Mutating a nanobody against a Sphingomonas DUF1488 protein

A methionine on a helix stands out among the acidic side chains of this site. The target is a DUF1488 family protein from Sphingomonas, possibly a single domain of it, and the binder is a nanobody. All structures and binding effects here are model predictions, and experiments might show otherwise.

Target sequence: MASSLVIDQNSLTDNDRERQVEFTAEIDGDDRDFAVKYAVLKELSGDEPEDDALELFERFSDEIVDVCAEAAMKKPSASLIVIDEGDLE

Starting nanobody: EVQLVESGGGLVQPGGSLRLSCTASGMTFENRTSGWYRQAPGNQRELAATISLRGRINYADSVKGRFTISRDKNTVYLQMNSLKPEDTAVYYCHLADPVGRFRVLIYWGQGTQVTVSS

Predicted structure:
């Protein structure tokens, strides 16, 4: 039986002040809140985000959904799951 | 249909070794995150070792230095050395398949029991 994670793309918000992309994702029918730090986008792309955080997020969406699923399994009771560069390792 | 089949589990004394294998059919491990999670009775399933879609390897702190993950086209392996009673669990192979820009499906095997007992 497969599990799934689906990011709600209409919830994507670029929070430049907090330097993160915020969103909700459905994990096996339950909504969870996420934030992906710009540092993750920098690690994936090789470049610091400069007004293109959402474009980088979409470009590396395969890697991002993968790490989000892993993080959710590690933090099953967190109200907000924050993904930083340490989650890439 | 995608199927993952684990093998290599069993009963071993503390300090012993086991090698787990997981064979995939219907899909390959190429360019996909795969690895091993484990679940002891009464606990949540936890990461043991993974290989990311780009080839980065992650280990749980509790197994680092003792477990080694590797893979071929259709098989992912977990070499487990210096086994401890706290490693006793059902070990599950997994495969993550991105099916769209914002969606990932995670496939699981049936599990193989590892028991470390003196």
């Amino acid at each position: 039986m497969a599990s799934s994670l689906v990011i709600d793309q209409n919830s994507l918000t670029d929070n430049d002040r907090e330097r993160q992309v915020e969103f909700t994702a459905e994990i096996d029918g339950d909504d969870r809140d996420f934030a992906v730090k710009y540092a993750v986008l920098k690690e994936l792309s090789g470049d610091e985000p400069e007004d293109d955080a959402l474009e980088l997020f979409e470009r590396f969406s395969d890697e991002i959904v993968d790490v989000c699923a892993e993080a959710a399994m590690k933090k099953p009771s967190a109200s907000l799951i924050v993904i930083d560069e340490g989650d890439l390792e | 249909e995608v199927q993952l089949v684990e093998s290599g589990g069993g009963l071993v004394q503390p300090g012993g070794s086991l090698r787990l294998s997981c064979t995939a059919s219907g899909m390959t491990f190429e360019n996909r995150t795969s690895g091993w999670y484990r679940q002891a009775p009464g606990n949540q399933r936890e990461l043991a070792a993974t290989i990311s879609l780009r080839g980065r390897i992650n280990y749980a702190d509790s197994v680092k230095g003792r477990f080694t993950i590797s893979r071929d086209k259709n098989t992912v392996y977990l070499q487990m050395n210096s086994l401890k009673p706290e490693d006793t669990a059902v070990y599950y192979c997994h495969l993550a398949d991105p099916v769209g820009r914002f969606r990932v499906l995670i496939y699981w095997g049936q599990g193989t029991q590892v028991t470390v007992s003196s």

That methionine is the target's M73. The binder's CDR3 loop pairs with the target's N-terminal strand around S3 to I7, while CDR1, CDR2 and the framework meet the neighbouring helical surface. Numbering is sequential along each chain and follows no antibody scheme. Every mutation is in the binder, and each trial is compared with the template, the best design so far.

Trial 1. Would dropping T33Y from the panel mean missing a better binder? Prediction: No, binding declines sharply. In CDR1, T33 rests against the target's D66 and hydrogen-bonds to it. With tyrosine, no reliable complex emerges, possibly because the ring is too large for a spot so close to the helix.

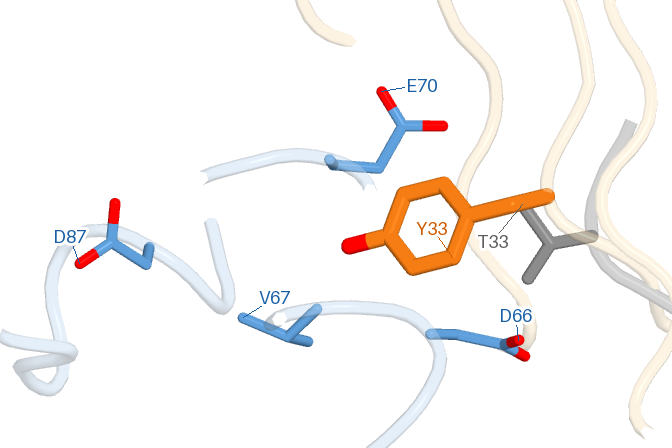
T33Y near target D66, V67, E70 and D87, with the old side chain gray, the new one orange and target residues blue. These views use one predicted model apiece and draw its polar contacts as dashes; the text follows the consensus of the predictions, so the two can differ.

Trial 2. Does the G100F variant retain less affinity than the template? Prediction: No, it retains about the same. This CDR3 position only grazes the target's D62, as either glycine or phenylalanine. The ring apparently finds nothing to bury itself against, and G100 stays.

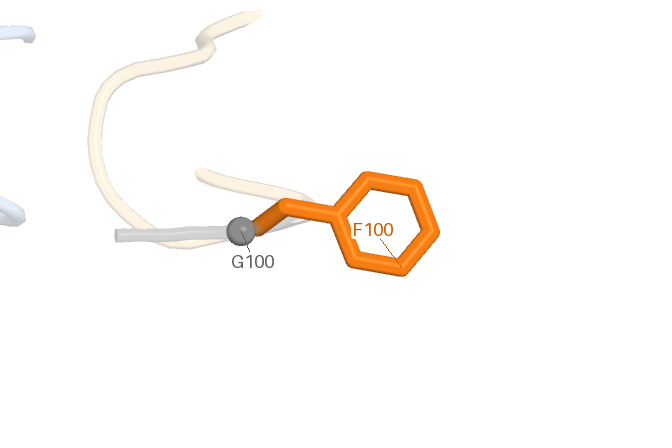
G100F, with no target residue close enough to draw.

Trial 3. How would L53N with R54I change the interaction? Prediction: They would weaken it. Both original CDR2 residues lean on the target's E63, and R54 forms a salt bridge with it. N53 merely brushes D66, and I54 has no lasting contact. Binder Y37 and H94 gain hydrogen bonds to target E70, evidently too little compensation. Losing the charge pair is a plausible cost, but neither mutation is tested alone.

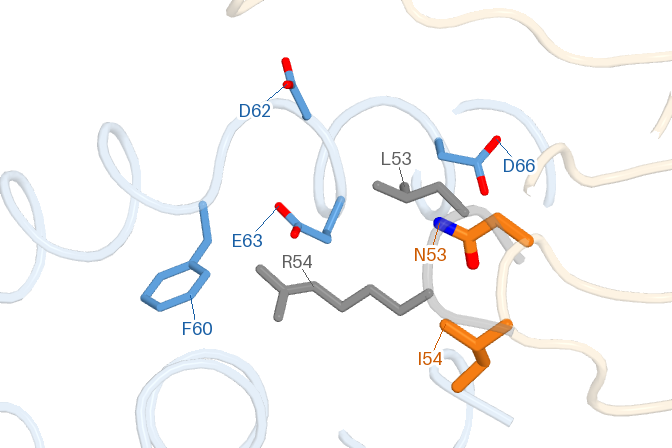
L53N and R54I near target F60, D62, E63 and D66.

Trial 4. Would leaving out F102V mean missing a better binder? Prediction: No, binding falls steeply. F102 in CDR3 pairs its backbone with the target's I7 and sets its ring among I7, Q9, L12, F57, E58 and S61. The valine variant has no dependable placement. Valine is hydrophobic too, but probably too short to fill this pocket between strand and helix.

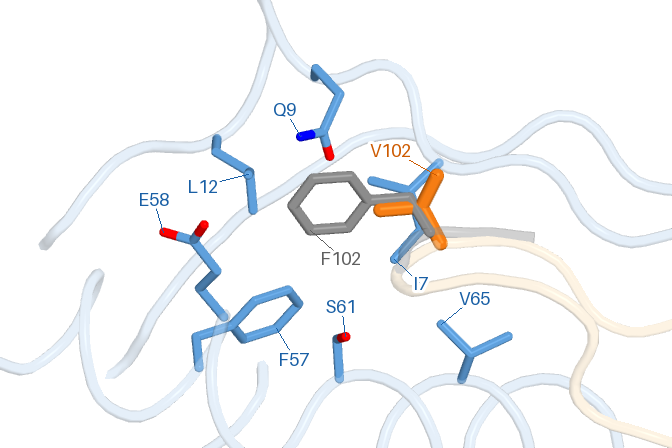
F102V among target I7, Q9, L12, F57, E58, S61 and V65.

Trial 5. Does the variant with R54K and F102L retain less affinity than the template? Prediction: Yes, far less. The model cannot place it with confidence. Lysine keeps the charge that pairs with target E63, whereas leucine gives up the flat ring beside target F57. The valine result makes position 102 the likelier cause, though R54K may contribute.

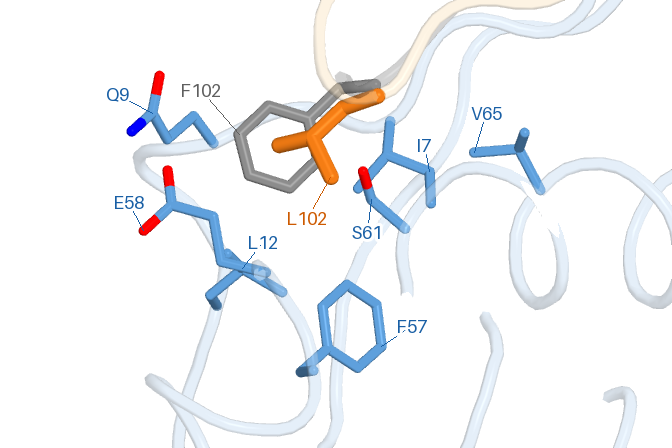
F102L among target I7, Q9, L12, F57, E58, S61 and V65.

Trial 6. How would T33R with I106N change the interaction? Prediction: They would weaken it greatly. In the template, T33 bonds to target D66, while I106 in CDR3 pairs its backbone with target S3 and lies against M73. The variant yields no trustworthy complex, and this trial alone cannot say which mutation is responsible.

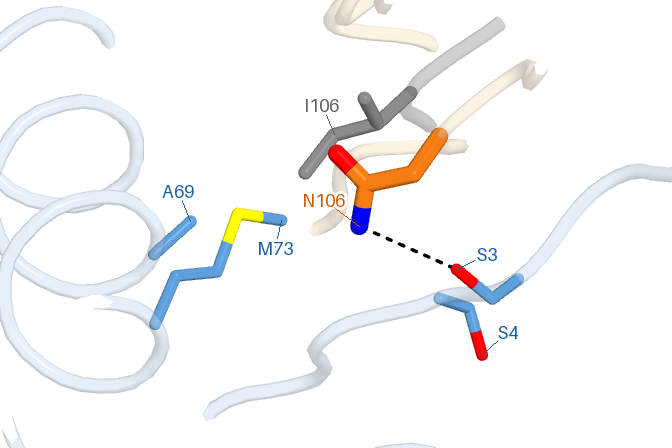
I106N near target S3, S4, A69 and M73.

Trial 7. Would omitting I106N on its own mean missing a better binder? Prediction: No, binding drops sharply. The complex is again uncertain, so this mutation suffices to explain the previous loss, leaving the effect of T33R unknown. Asparagine favors strands much less than isoleucine does, which may unsettle the pairing with target S3, and it offers M73 little nonpolar surface.

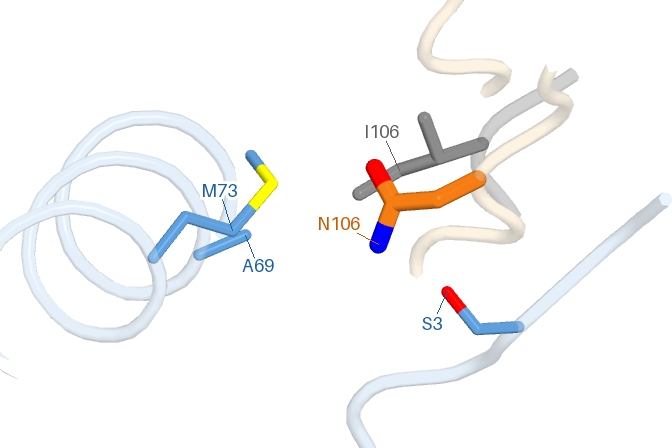
I106N beside target S3, A69 and M73.

Trial 8. Does the T33N variant retain less affinity than the template? Prediction: No, about the same. N33 preserves the contact and hydrogen bond with target D66 and adds a bond to E70, without a clear benefit. Compared with tyrosine, a small polar residue seems to fit here. The template keeps T33.

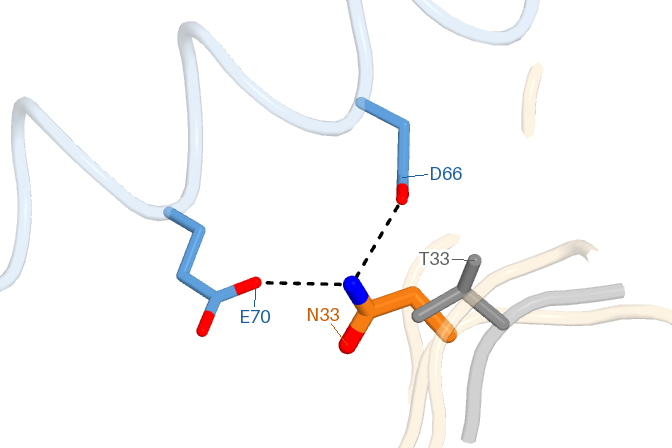
T33N beside target D66 and E70.

Trial 9. How would A96L change the interaction? Prediction: It would strengthen it greatly. A96 in CDR3 hardly reaches the target's D66, but leucine settles against D66, A69 and E70, probably filling a gap along the helix. Binder T33 now touches E70, and Y37 and H94 hydrogen-bond to it, although L47 loses target K74. A96L enters the template.

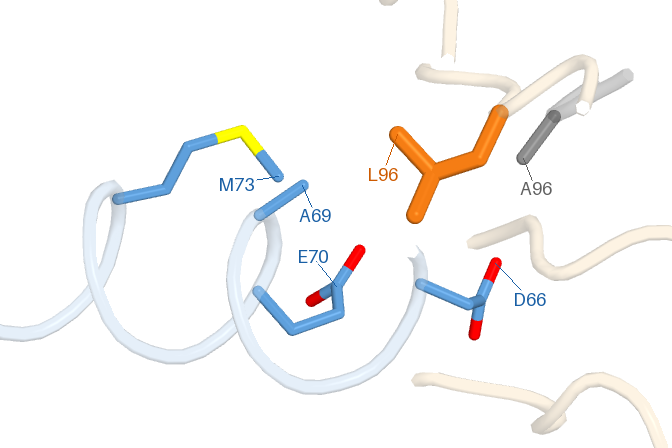
A96L near target D66, A69, E70 and M73.

Trial 10. Would dropping the pair F102Y and R103E mean missing a better binder? Prediction: Yes, the pair binds better. Y102 keeps the backbone bond to target I7 and a ring against I7, Q9, F57 and S61, but loses E58. E103 lies on target V6, as arginine did. Elsewhere, binder T33 and L47 regain contact with D66 and K74, and Y37 bonds to the E70 backbone, while L96 loses A69 and E70 and R56 loses E89. These shifts do not clearly explain the gain or single out either mutation. Both are carried forward.

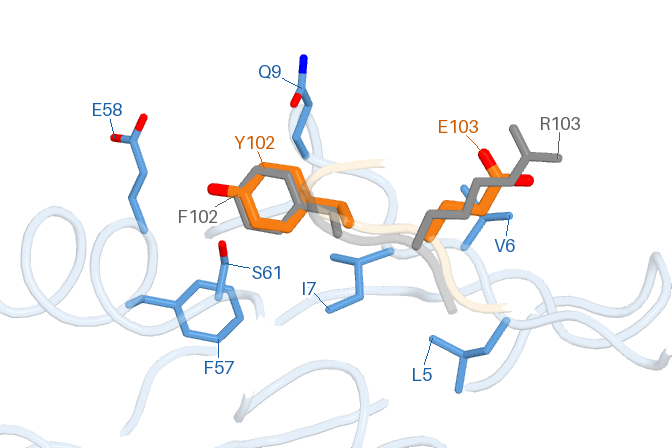
F102Y and R103E near target L5, V6, I7, Q9, F57, E58 and S61.

Trial 11. Does the Y59F variant retain less affinity than the template? Prediction: No, roughly as much. Y59 in CDR2 only skims the target's E89, and phenylalanine makes no persistent contact. The hydroxyl seems to contribute little, and the template is unchanged.

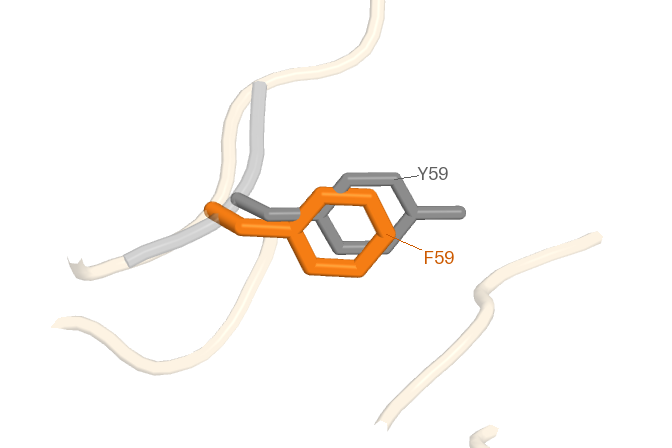
Y59F, with no target residue near enough to draw.

Trial 12. How would V104K change the interaction? Prediction: It would probably change little. Lysine keeps this CDR3 position's backbone bond to target L5 and its contact with V65, and adds salt bridges to D62 and D66. However, binder R54 loses its bridge to D62, and I106 loses A69. The gains and losses may cancel, and V104 stays.

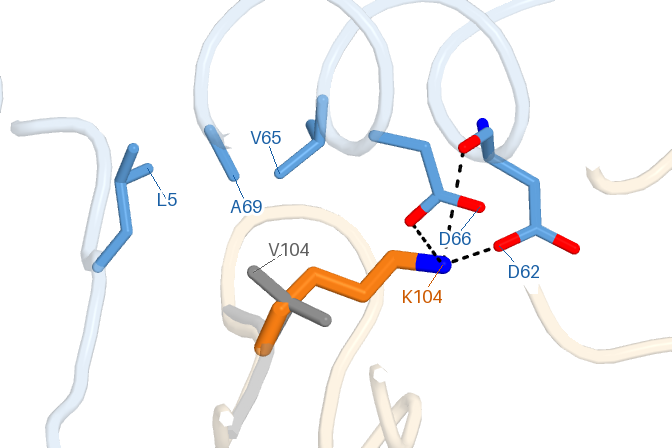
V104K near target L5, D62, V65, D66 and A69.

Trial 13. Would leaving out T33R with V104P mean missing a better binder? Prediction: No, binding declines steeply. No reliable arrangement is found. Proline lacks the backbone NH used in strand pairing, so it could disrupt the link to target L5. Arginine may also crowd target D66 and E70, where T33 sits, and the effects cannot be separated.

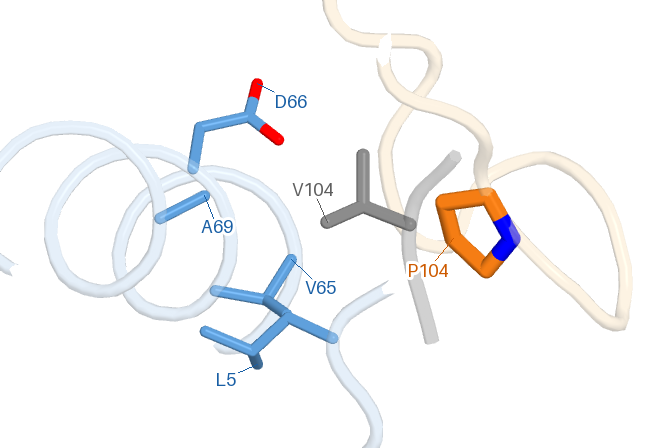
V104P near target L5, V65, D66 and A69, with the variant laid onto the earlier design's pose.

Trial 14. Does the I106L variant retain less affinity than the template? Prediction: Yes, it retains less. Leucine keeps the backbone bond to target S3 and the contacts with A69 and M73, and also touches S4. Farther away, binder R56 and L96 gain contacts, while T33 eases off D66 and Y37 loses its bond to the E70 backbone. The contacts give no clear cause, but leucine lacks isoleucine's strand-favoring branch at the beta carbon.

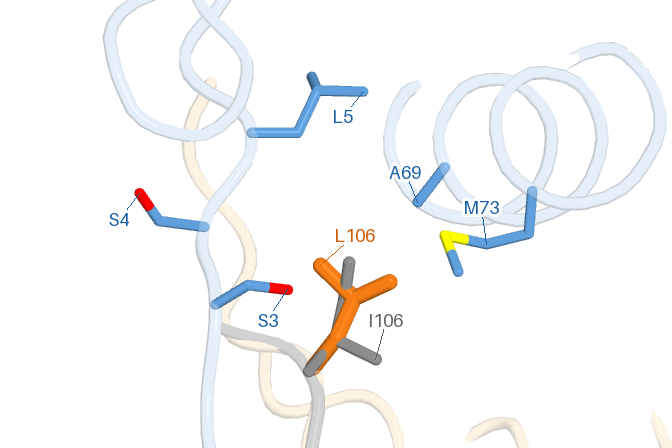
I106L near target S3, S4, L5, A69 and M73.

Trial 15. How would I106T change the interaction? Prediction: It would leave it about the same. Threonine retains the backbone bond to target S3 and touches M73, though it no longer rests on S3 or A69, and binder Y37 loses its bond to the E70 backbone. Threonine is beta-branched, unlike leucine and asparagine, so shape may matter more here than hydrophobicity. I106 stays.

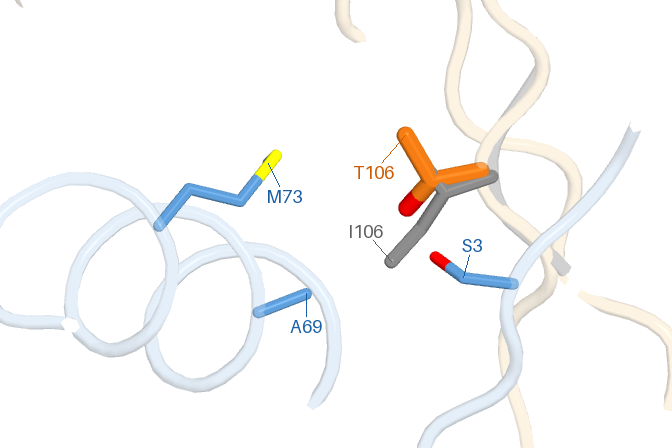
I106T beside target S3, A69 and M73.

Trial 16. Would dropping N58Y mean missing a better binder? Prediction: No, binding declines. N58 in CDR2 lies against the target's terminal E89 and hydrogen-bonds to its backbone, whereas tyrosine only brushes E89 and K74. Binder L96 and R101 gain contacts, but the links from Y37 to the E70 backbone and from R54 to D62 disappear. The compact amide seems better suited to holding the chain end.

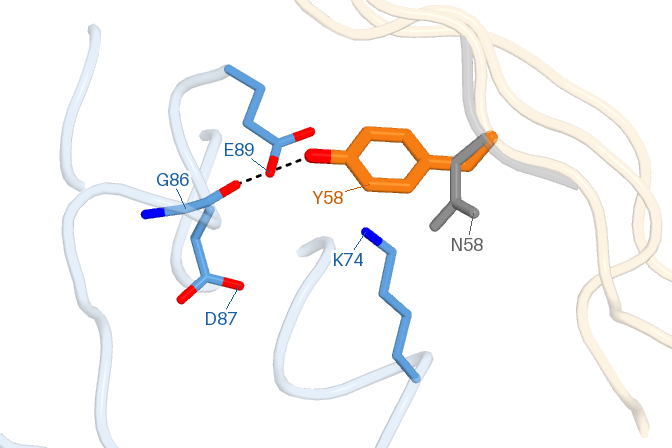
N58Y near target K74, G86, D87 and E89, with the old binder laid onto the new pose.

Trial 17. Does the P98N variant retain less affinity than the template? Prediction: No, it holds more. In the current template, P98 in CDR3 has no stable target contact. Asparagine hydrogen-bonds to target D66 and the backbone of D62, and binder I106 gains contact with S4. Supplying hydrogen-bond donors, which proline lacks, probably explains the gain. P98N is carried forward.

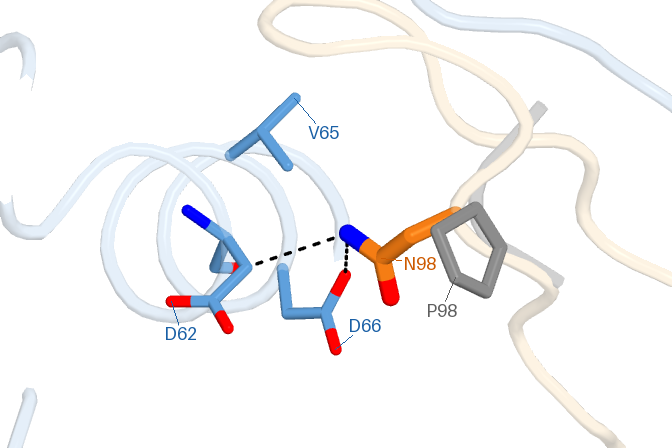
P98N near target D62, V65 and D66.

The best design combines A96L, P98N, F102Y and R103E. It is predicted to bind far better than the starting nanobody, with a confidently modelled interface.

Final nanobody: EVQLVESGGGLVQPGGSLRLSCTASGMTFENRTSGWYRQAPGNQRELAATISLRGRINYADSVKGRFTISRDKNTVYLQMNSLKPEDTAVYYCHLLDNVGRYEVLIYWGQGTQVTVSS

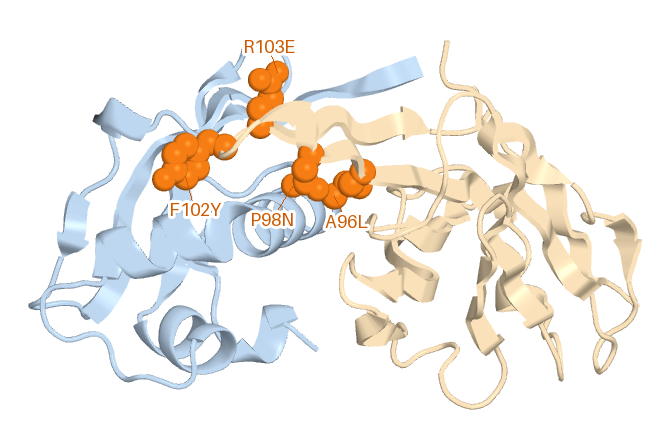
The final complex, with the target pale blue, the binder pale orange and side chains that differ from the start as orange spheres.

The predictions favor a CDR3 that extends the target's sheet, with binder positions 102, 104 and 106 bonded to the backbone of target I7, L5 and S3. They favor an aromatic ring at 102, valine or lysine at 104, and a beta-branched residue at 106 beside target M73. Glutamate at 103 is supported only in combination with Y102.

Along the target's acidic helical face, the models prefer leucine at binder position 96, asparagine at 98 and a small polar residue at 33, all meeting D66. In CDR2 they favor keeping L53 and R54 together against target E63, and N58 against E89. They disfavor smaller aliphatic residues at 102, tyrosine at 33 or 58, asparagine or leucine at 106, and probably proline within the paired strand. Extra salt bridges or hydrogen bonds do not by themselves guarantee stronger predicted binding.